Shaping a nanobody against a Tolumonas PqqD family protein

The target is a PqqD family protein from Tolumonas, and the binder is a nanobody. All structures here are computed, and each outcome reflects how a prediction model rates the interface, with nothing measured at the bench.

Target sequence: MFLVRNPDVPSTEMKGEHVVMDLVSGKYFSLQGTAGVIWQLLSSPHTEAELVTKLAQQYQLDEANCYHDTHPFLEQLLAKGLIVQRD

Starting nanobody: EVQLQASGGGLVQAGGSLRLSCAASGRTSSINVVAWFRQAPGKEREFVTAIESSLGFISYTDSVKGRFTISRDNAKNTVYLEMNSLKPEDTAVYYCATPKKPPDPFAFSPEDYAYWGQGTQVTVSS

Predicted structure:
């Protein structure tokens, strides 16, 4: 099961900061740090396990702690329609 | 228990700038999300911006796009709201707040927030 950006949600990027427009909620978001890296990775499809492995390697973190920190955020991105599931 | 203190409001001409501060005290290690709301006379309290600090997720209401910037200084347990290009429609009492439960960076309603600072008045003259 793969996660990827919702193609109907526009975003722009500069130096690891992503500005994302959510037309449904009438909000815009600045994704920086770890959130920015997640958004960048999801420009192509990834499983959650692939995301966690890449994040843990980049930040030299334990994978279990990395999962604990990122899973709720991914669930919220899905619930708000900013990212979508494939397959 | 968490206590929040908002400050930095004032009177400014249209096009001007202000920097608001939200200082947190008490059990501050559990604060991952801080939001700013504002309330204009005769209107409901509305969401302005929030910062989720662990992952670096920031949200803004559309009307402040490109004009307001939220940030956090972890060493001081203080969240800042830098307001530029101020307009008369930004005139309001500004409040900072934290959520009741595990932080939800998509909490845009006042009822999602448990702890509120005293408001600080921002007045933008034309």
């Amino acid at each position: 099961m793969f996660l990827v950006r919702n193609p109907d949600v526009p975003s722009t990027e500069m130096k690891g900061e992503h500005v994302v427009m959510d037309l449904v909620s009438g909000k815009y978001f600045s994704l920086q740090g770890t959130a920015g890296v997640i958004w960048q990775l999801l420009s192509s499809p990834h499983t959650e396990a692939e995301l966690v492995t890449k994040l843990a390697q980049q930040y030299q973190l334990d994978e279990a702690n990395c999962y604990h920190d990122t899973h709720p955020f991914l669930e919220q991105l899905l619930a708000k329609g900013l990212i979508v599931q494939r397959d | 228990e968490v206590q929040l203190q908002a400050s930095g409001g004032g009177l400014v001409q249209a096009g001007g700038s202000l920097r608001l501060s939200c200082a947190a005290s008490g059990r501050t290690s559990s604060i991952n999300v801080v939001a700013w709301f504002r309330q204009a006379p005769g209107k409901e309290r509305e969401f302005v911006t929030a910062i989720e600090s662990s992952l670096g997720f920031i949200s803004y209401t559309d009307s402040v796009k490109g004009r307001f910037t939220i940030s956090r200084d972890n060493a001081k347990n203080t969240v800042y709201l830098e307001m530029n290009s101020l307009k008369p429609e930004d005139t309001a009492v500004y409040y900072c707040a934290t959520p009741k439960k595990p932080p939800d960076p998509f909490a845009f309603s006042p009822e999602d927030y448990a702890y509120w600072g005293q408001g600080t008045q921002v007045t933008v003259s034309s």

The site joins a target strand, Gly26 to Leu31, with the loop at Gln32 and helices bearing Thr34, Phe73 and Gln76. The nanobody's CDR2 and adjoining framework run along the strand through backbone hydrogen bonds, while CDR3 lies against target Phe29 and its neighbours. Numbering is sequential along each chain, with no antibody scheme, and every swap is in the binder.

Step 1. Binder Leu55 rests on target Thr34 and Phe73 and forms backbone hydrogen bonds with Thr34 and Ala35, while binder Asp104 grazes target Gln76. What does Leu55Ile/Asp104Ser do?

Prediction: Predicted affinity is about the same, so the starting design stays. Ile55 keeps the old contacts and also leans on target Ala35, and Ser104 still grazes Gln76. Isoleucine probably supplies much the same nonpolar surface as leucine.

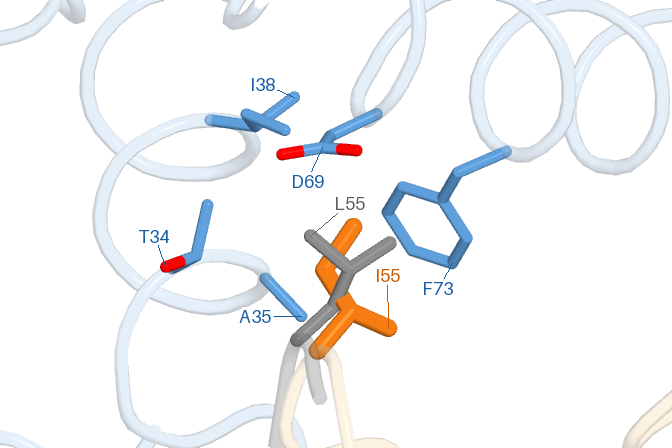
Leu55Ile, with the old side chain in gray, the new one in orange, and target residues including Thr34, Ala35 and Phe73 in blue. Only one of the repeated predictions is pictured each time, with dashes for its possible hydrogen bonds; the text follows the consensus of the predictions, so the two can differ.

Step 2. Binder Phe57 lies against target Phe29, Leu31 and Phe73, and binder Phe106 against target Phe29, Gln76, Lys80 and Leu82. How does Phe57Leu/Phe106Gln fare?

Prediction: The modelled interaction gets far weaker, with no reliable placement of the binder, and the pair is dropped. Removing both rings probably leaves the patch around target Phe29 poorly covered, though their shares of the loss cannot be separated.

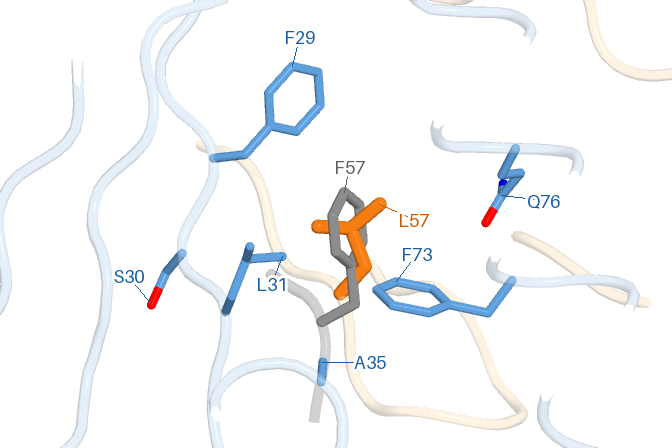
Phe57Leu near target Phe29, Leu31 and Phe73.

Step 3. What happens with Phe106Asp alone, which replaces the ring lying among target Phe29, Gln76, Lys80 and Leu82?

Prediction: Predicted affinity decreases sharply, the binding geometry becomes uncertain, and Phe106 stays. A short, charged side chain likely cannot replace the ring's nonpolar packing, even with target Lys80 nearby.

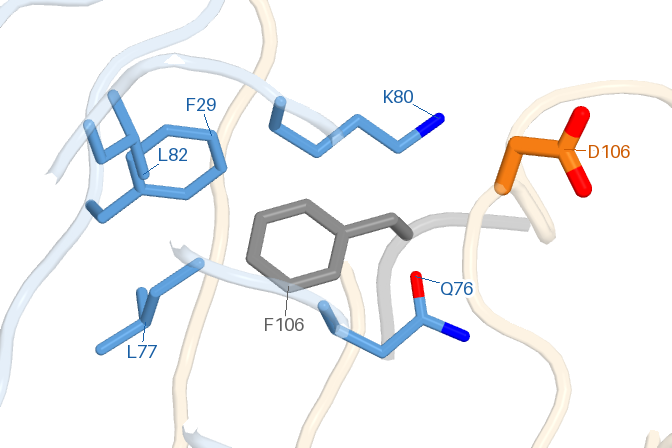
Phe106Asp laid onto the earlier design's pose, with target Phe29, Gln76, Lys80 and Leu82.

Step 4. In CDR3, Asp104 only brushes target Gln76, and Asp112 has no consistent target partner. What follows from Asp104Gly/Asp112Asn?

Prediction: The variant is far inferior by the score, has no dependable pose and is discarded. The contacts do not explain this. Glycine might loosen the loop, or Asp112 might help hold its shape.

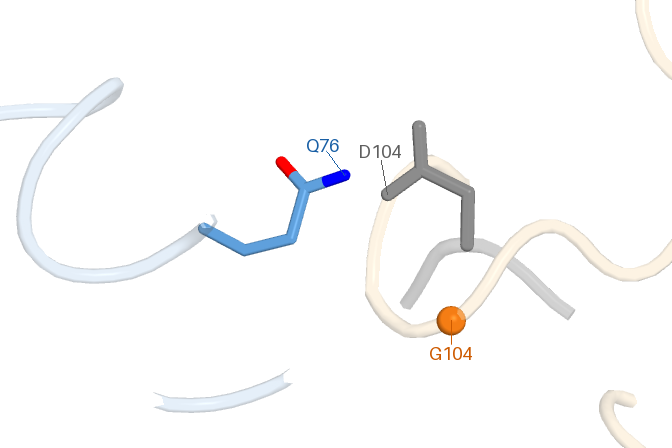
Asp104Gly laid onto the earlier design's pose, beside target Gln76.

Step 5. Binder Gly56 makes a backbone hydrogen bond with target Gln32, and binder Phe106 covers the patch around target Phe29 and Leu82. Where does Gly56Ser/Phe106Leu lead?

Prediction: There is a large decrease in predicted affinity, no trustworthy pose emerges, and neither swap is kept. Leucine is nonpolar but may lack the ring's reach and flat face, although Ser56 could also contribute.

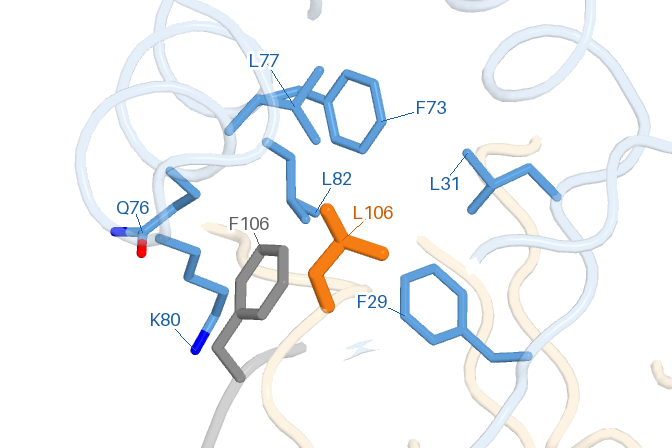
Phe106Leu among target Phe29, Gln76, Leu77, Lys80 and Leu82.

Step 6. Binder Leu55 touches target Thr34 and Phe73, and binder Asp104 skims target Gln76. What is the effect of Leu55Met/Asp104Asn?

Prediction: The modelled interaction gets stronger, making this the best design so far. Both new residues keep the old contacts, and binder Pro105 now settles against target Gln76. Flexible methionine may fit the helical surface more comfortably, or Asn104 may adjust CDR3, but this step cannot distinguish the two.

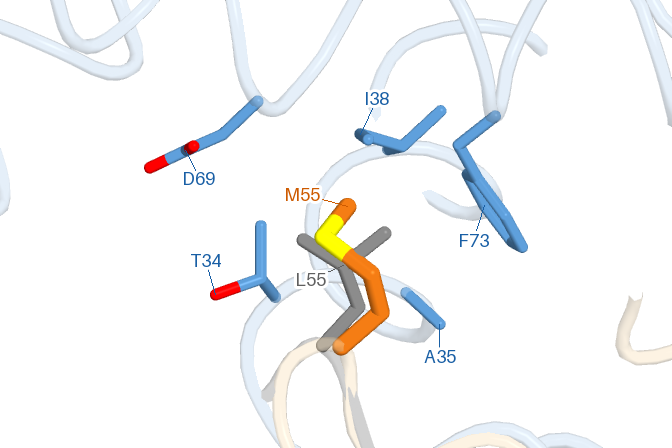
Leu55Met near target Thr34, Ala35 and Phe73.

Step 7. Binder Met55 sits on target Thr34 and Phe73, next to the backbone bond from binder Gly56 to target Gln32. How does Met55Leu/Gly56Asp compare?

Prediction: It is far inferior by the score and cannot be placed reliably, so Met55 and Gly56 remain. Leu55 supported a pose in the starting design, which suggests that the trouble is Asp56 in these particular surroundings, or the combination.

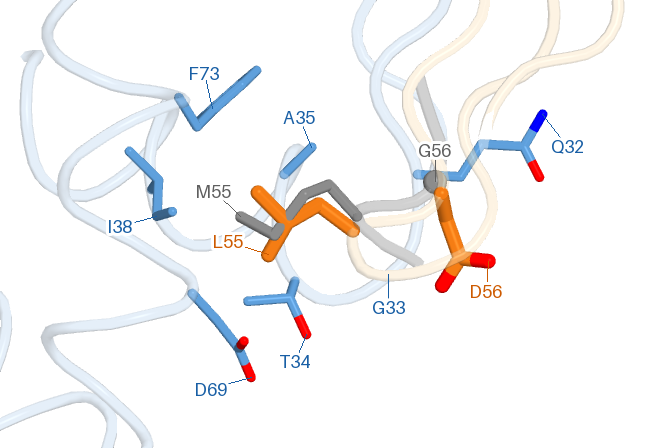
Met55Leu/Gly56Asp with target Gln32, Thr34, Ala35 and Phe73.

Step 8. Binder Phe106 now touches target Leu77 as well as Phe29, Gln76, Lys80 and Leu82. What does Phe106Gly bring?

Prediction: Predicted affinity decreases steeply, no clear binding mode is found, and the swap is rejected. Glycine removes the whole side chain and frees the backbone, probably costing both packing and loop order.

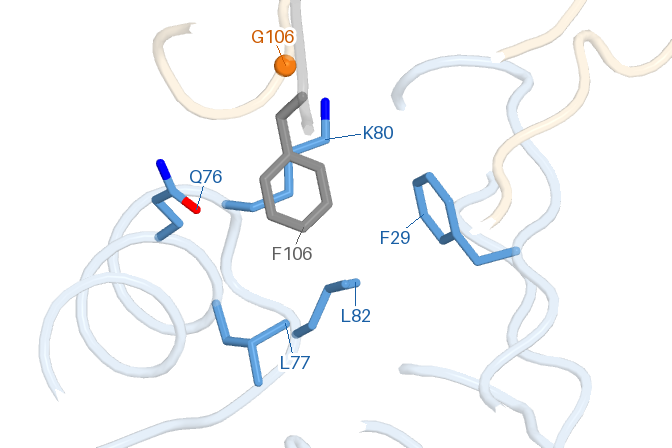
Phe106Gly laid onto the earlier design's pose, with target Phe29, Leu77 and Leu82.

Step 9. Binder Gly56 bonds to the backbone of target Gln32, and binder Phe57 meets target Phe29, Leu31, Ala35 and Phe73. What comes of Gly56Thr/Phe57Ile?

Prediction: The modelled interaction holds about level, and the best design so far stands. Thr56 keeps the backbone bond and adds packing against Gln32, while Ile57 retains only Leu31 and Phe73. A gain may offset a loss here, and evidently the pose can form without glycine at 56 or a ring at 57.

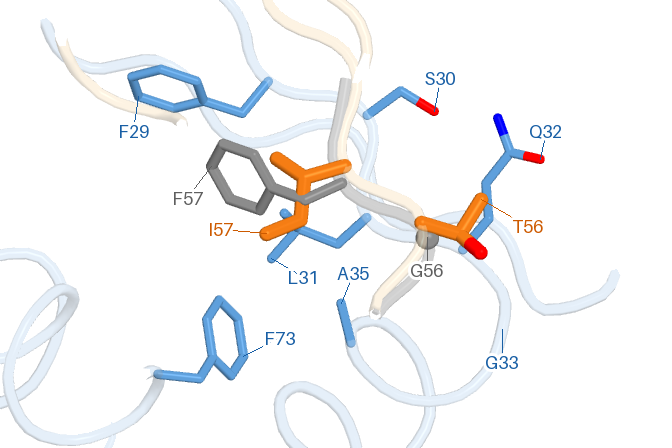
Gly56Thr/Phe57Ile with target Phe29, Leu31, Gln32 and Phe73.

Step 10. Binder Asn104 lightly touches target Gln76, and binder Phe106 spans from target Phe29 to the helix bearing Leu77. What results from Asn104Val/Phe106Ile?

Prediction: The modelled interaction gets much weaker, the pose is unresolved, and both swaps are dropped. Branched isoleucine may be a poor match for the ring's space, though an effect of Val104 cannot be excluded.

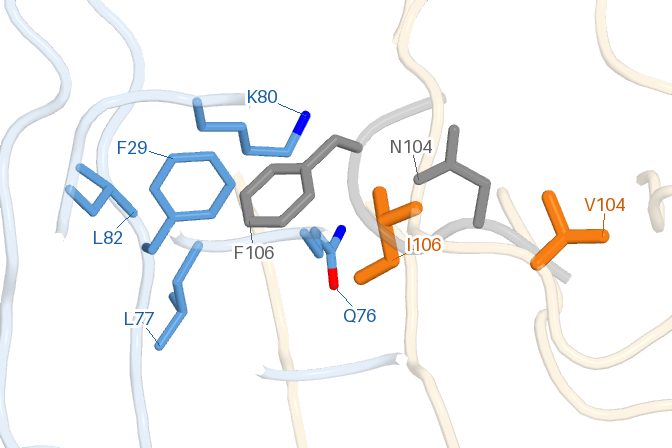
Asn104Val/Phe106Ile near target Phe29, Gln76, Leu77 and Lys80.

Step 11. Binder Ser59 lies against target Phe29, while binder Asn104 just reaches target Gln76. How does the design respond to Ser59Asn/Asn104His?

Prediction: Predicted affinity decreases greatly, leaving no credible pose, and the pair is set aside. Position 59 sits between binder residues bonded to the target strand, so a larger side chain might disturb that pairing. His104 could also be responsible.

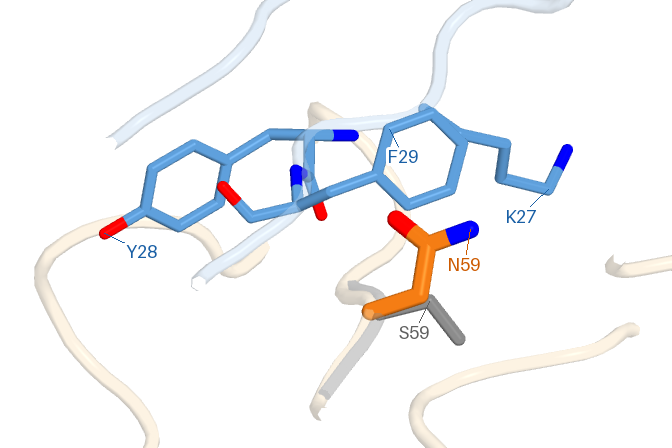
Ser59Asn laid onto the earlier design's pose, with target Lys27, Tyr28 and Phe29.

Step 12. Binder Glu52, in CDR2, makes no lasting contact with the target. What does Glu52Leu do?

Prediction: Predicted affinity increases, and Leu52 joins the best design so far. It reaches target Phe73, already touched by binder Met55 and Phe57. This lone swap earns the credit, probably because it replaces a charge with a side chain that extends the hydrophobic cluster.

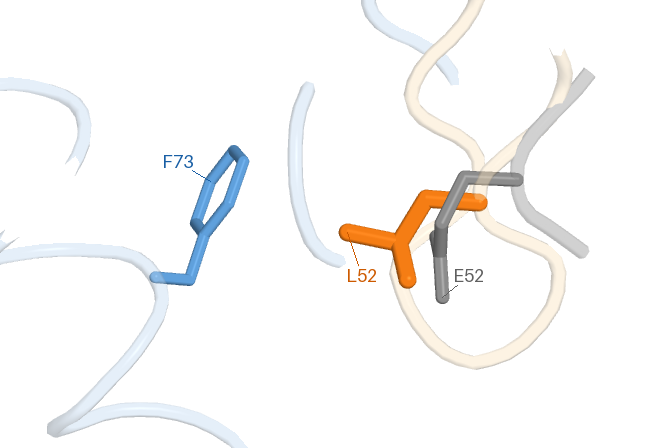
Glu52Leu beside target Phe73.

Step 13. Binder Ser53 has no regular target partner, and binder Gly56 has its backbone bond to target Gln32. What happens with Ser53Leu/Gly56Asp?

Prediction: The result is superior by the score, and both swaps carry forward. Asp56 keeps the bond and also rests against Gln32, while Leu53 finds no stable contact. The added packing may help, but neither swap is isolated. Since Gly56Asp was part of a large loss in step 7, its effect may depend on its neighbours, now Leu52, Leu53 and Met55.

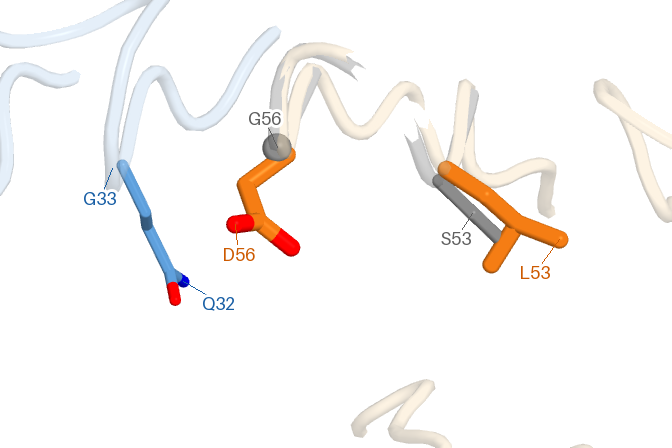
Ser53Leu/Gly56Asp with target Gln32 and Gly33.

Step 14. Binder Phe108 leans on target Lys27 and Phe29. How does Phe108Trp fare?

Prediction: The two designs are about equal by the score, so Phe108 stays. Trp108 keeps both contacts and reaches target Ser25, but binder Phe106 loses touch with target Leu77. The larger ring may simply trade one contact for another.

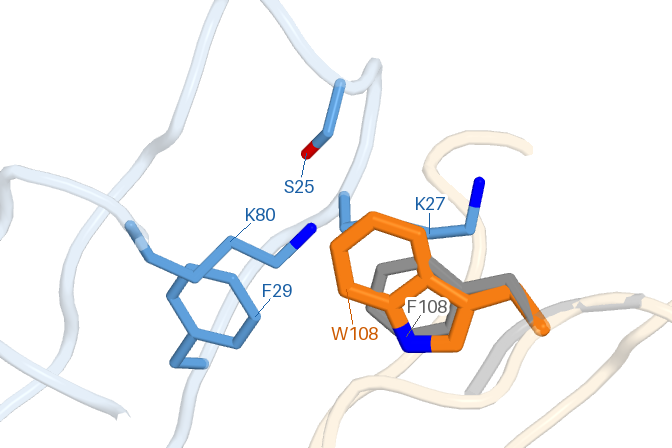
Phe108Trp near target Ser25, Lys27 and Phe29.

Step 15. Binder Asn104 makes only glancing contact with target Gln76. What follows from Asn104Asp, which restores the starting residue?

Prediction: Predicted affinity is essentially unchanged, and Asn104 is retained. Asp104 touches Gln76 just as lightly, so charge here seems unimportant. This hints that Met55 drove the gain in step 6, although the surrounding design has since changed.

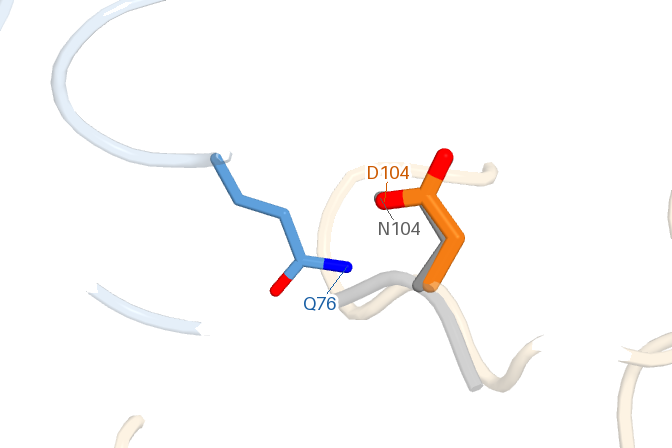
Asn104Asp beside target Gln76.

Step 16. Binder Phe106 still nestles among target Phe29, Gln76, Leu77, Lys80 and Leu82. What is the effect of Phe106Ser?

Prediction: The modelled interaction gets weaker, and Phe106 is kept. A pose survives, but Ser106 touches only target Ala79. Binder Met55 loses its backbone bond to target Ala35 while gaining packing on Ala35 and Ile38, binder Phe57 exchanges target Ala35 for Gln76, and binder Thr61 leaves target Lys27. Serine is probably too small and polar for the ring's place, and the revised CDR2 may cushion the loss.

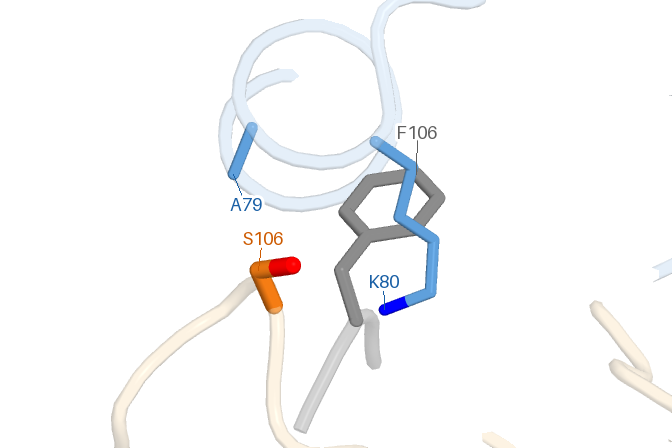
Phe106Ser, with the old binder laid onto the new pose, near target Ala79 and Lys80.

The overall best design comes from step 13 and carries Glu52Leu/Ser53Leu/Leu55Met/Gly56Asp/Asp104Asn. It is far superior to the start by the score, and its interface is predicted with confidence.

Final nanobody: EVQLQASGGGLVQAGGSLRLSCAASGRTSSINVVAWFRQAPGKEREFVTAILLSMDFISYTDSVKGRFTISRDNAKNTVYLEMNSLKPEDTAVYYCATPKKPPNPFAFSPEDYAYWGQGTQVTVSS

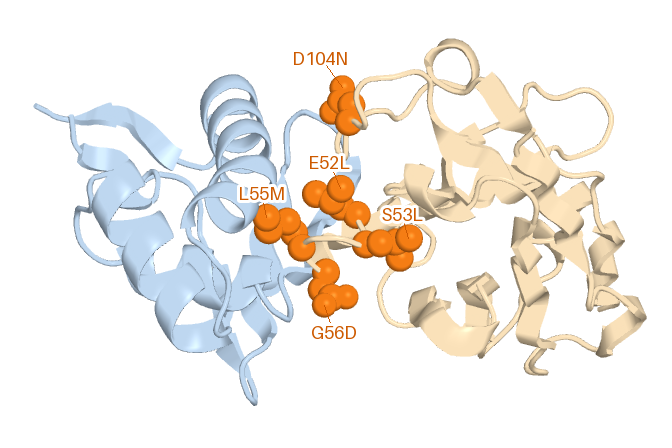
The whole final complex, with the target pale blue, the binder pale orange and the side chains that differ from the start as orange spheres.

The predictions favor a binder that pairs with the target's strand and covers the nonpolar surface around target Phe29 and Phe73. Binder residues 56, 58, 60 and 62 make backbone bonds with target Gln32, Ser30, Tyr28 and Gly26, respectively. Within that stretch, small Ser59 is the safer choice, though its replacement was never tested alone.

In CDR2, they favor hydrophobic side chains around target Phe73: leucine at 52, probably methionine at 55, and phenylalanine at 57, where isoleucine is tolerated alongside Thr56. Position 56 can carry threonine or aspartate against target Gln32 in a suitable setting, but the Leu55 and Asp56 combination fares badly in the one design tested.

In CDR3, they favor phenylalanine at 106. Aspartate, glycine and serine there each lower predicted affinity on their own, and glutamine, leucine and isoleucine appear only in losing pairs. Position 108 accepts phenylalanine or tryptophan, and 104 accepts small polar residues. Glycine, valine or histidine at 104, and asparagine at 112, are best avoided until tested singly, since each accompanies a large predicted loss.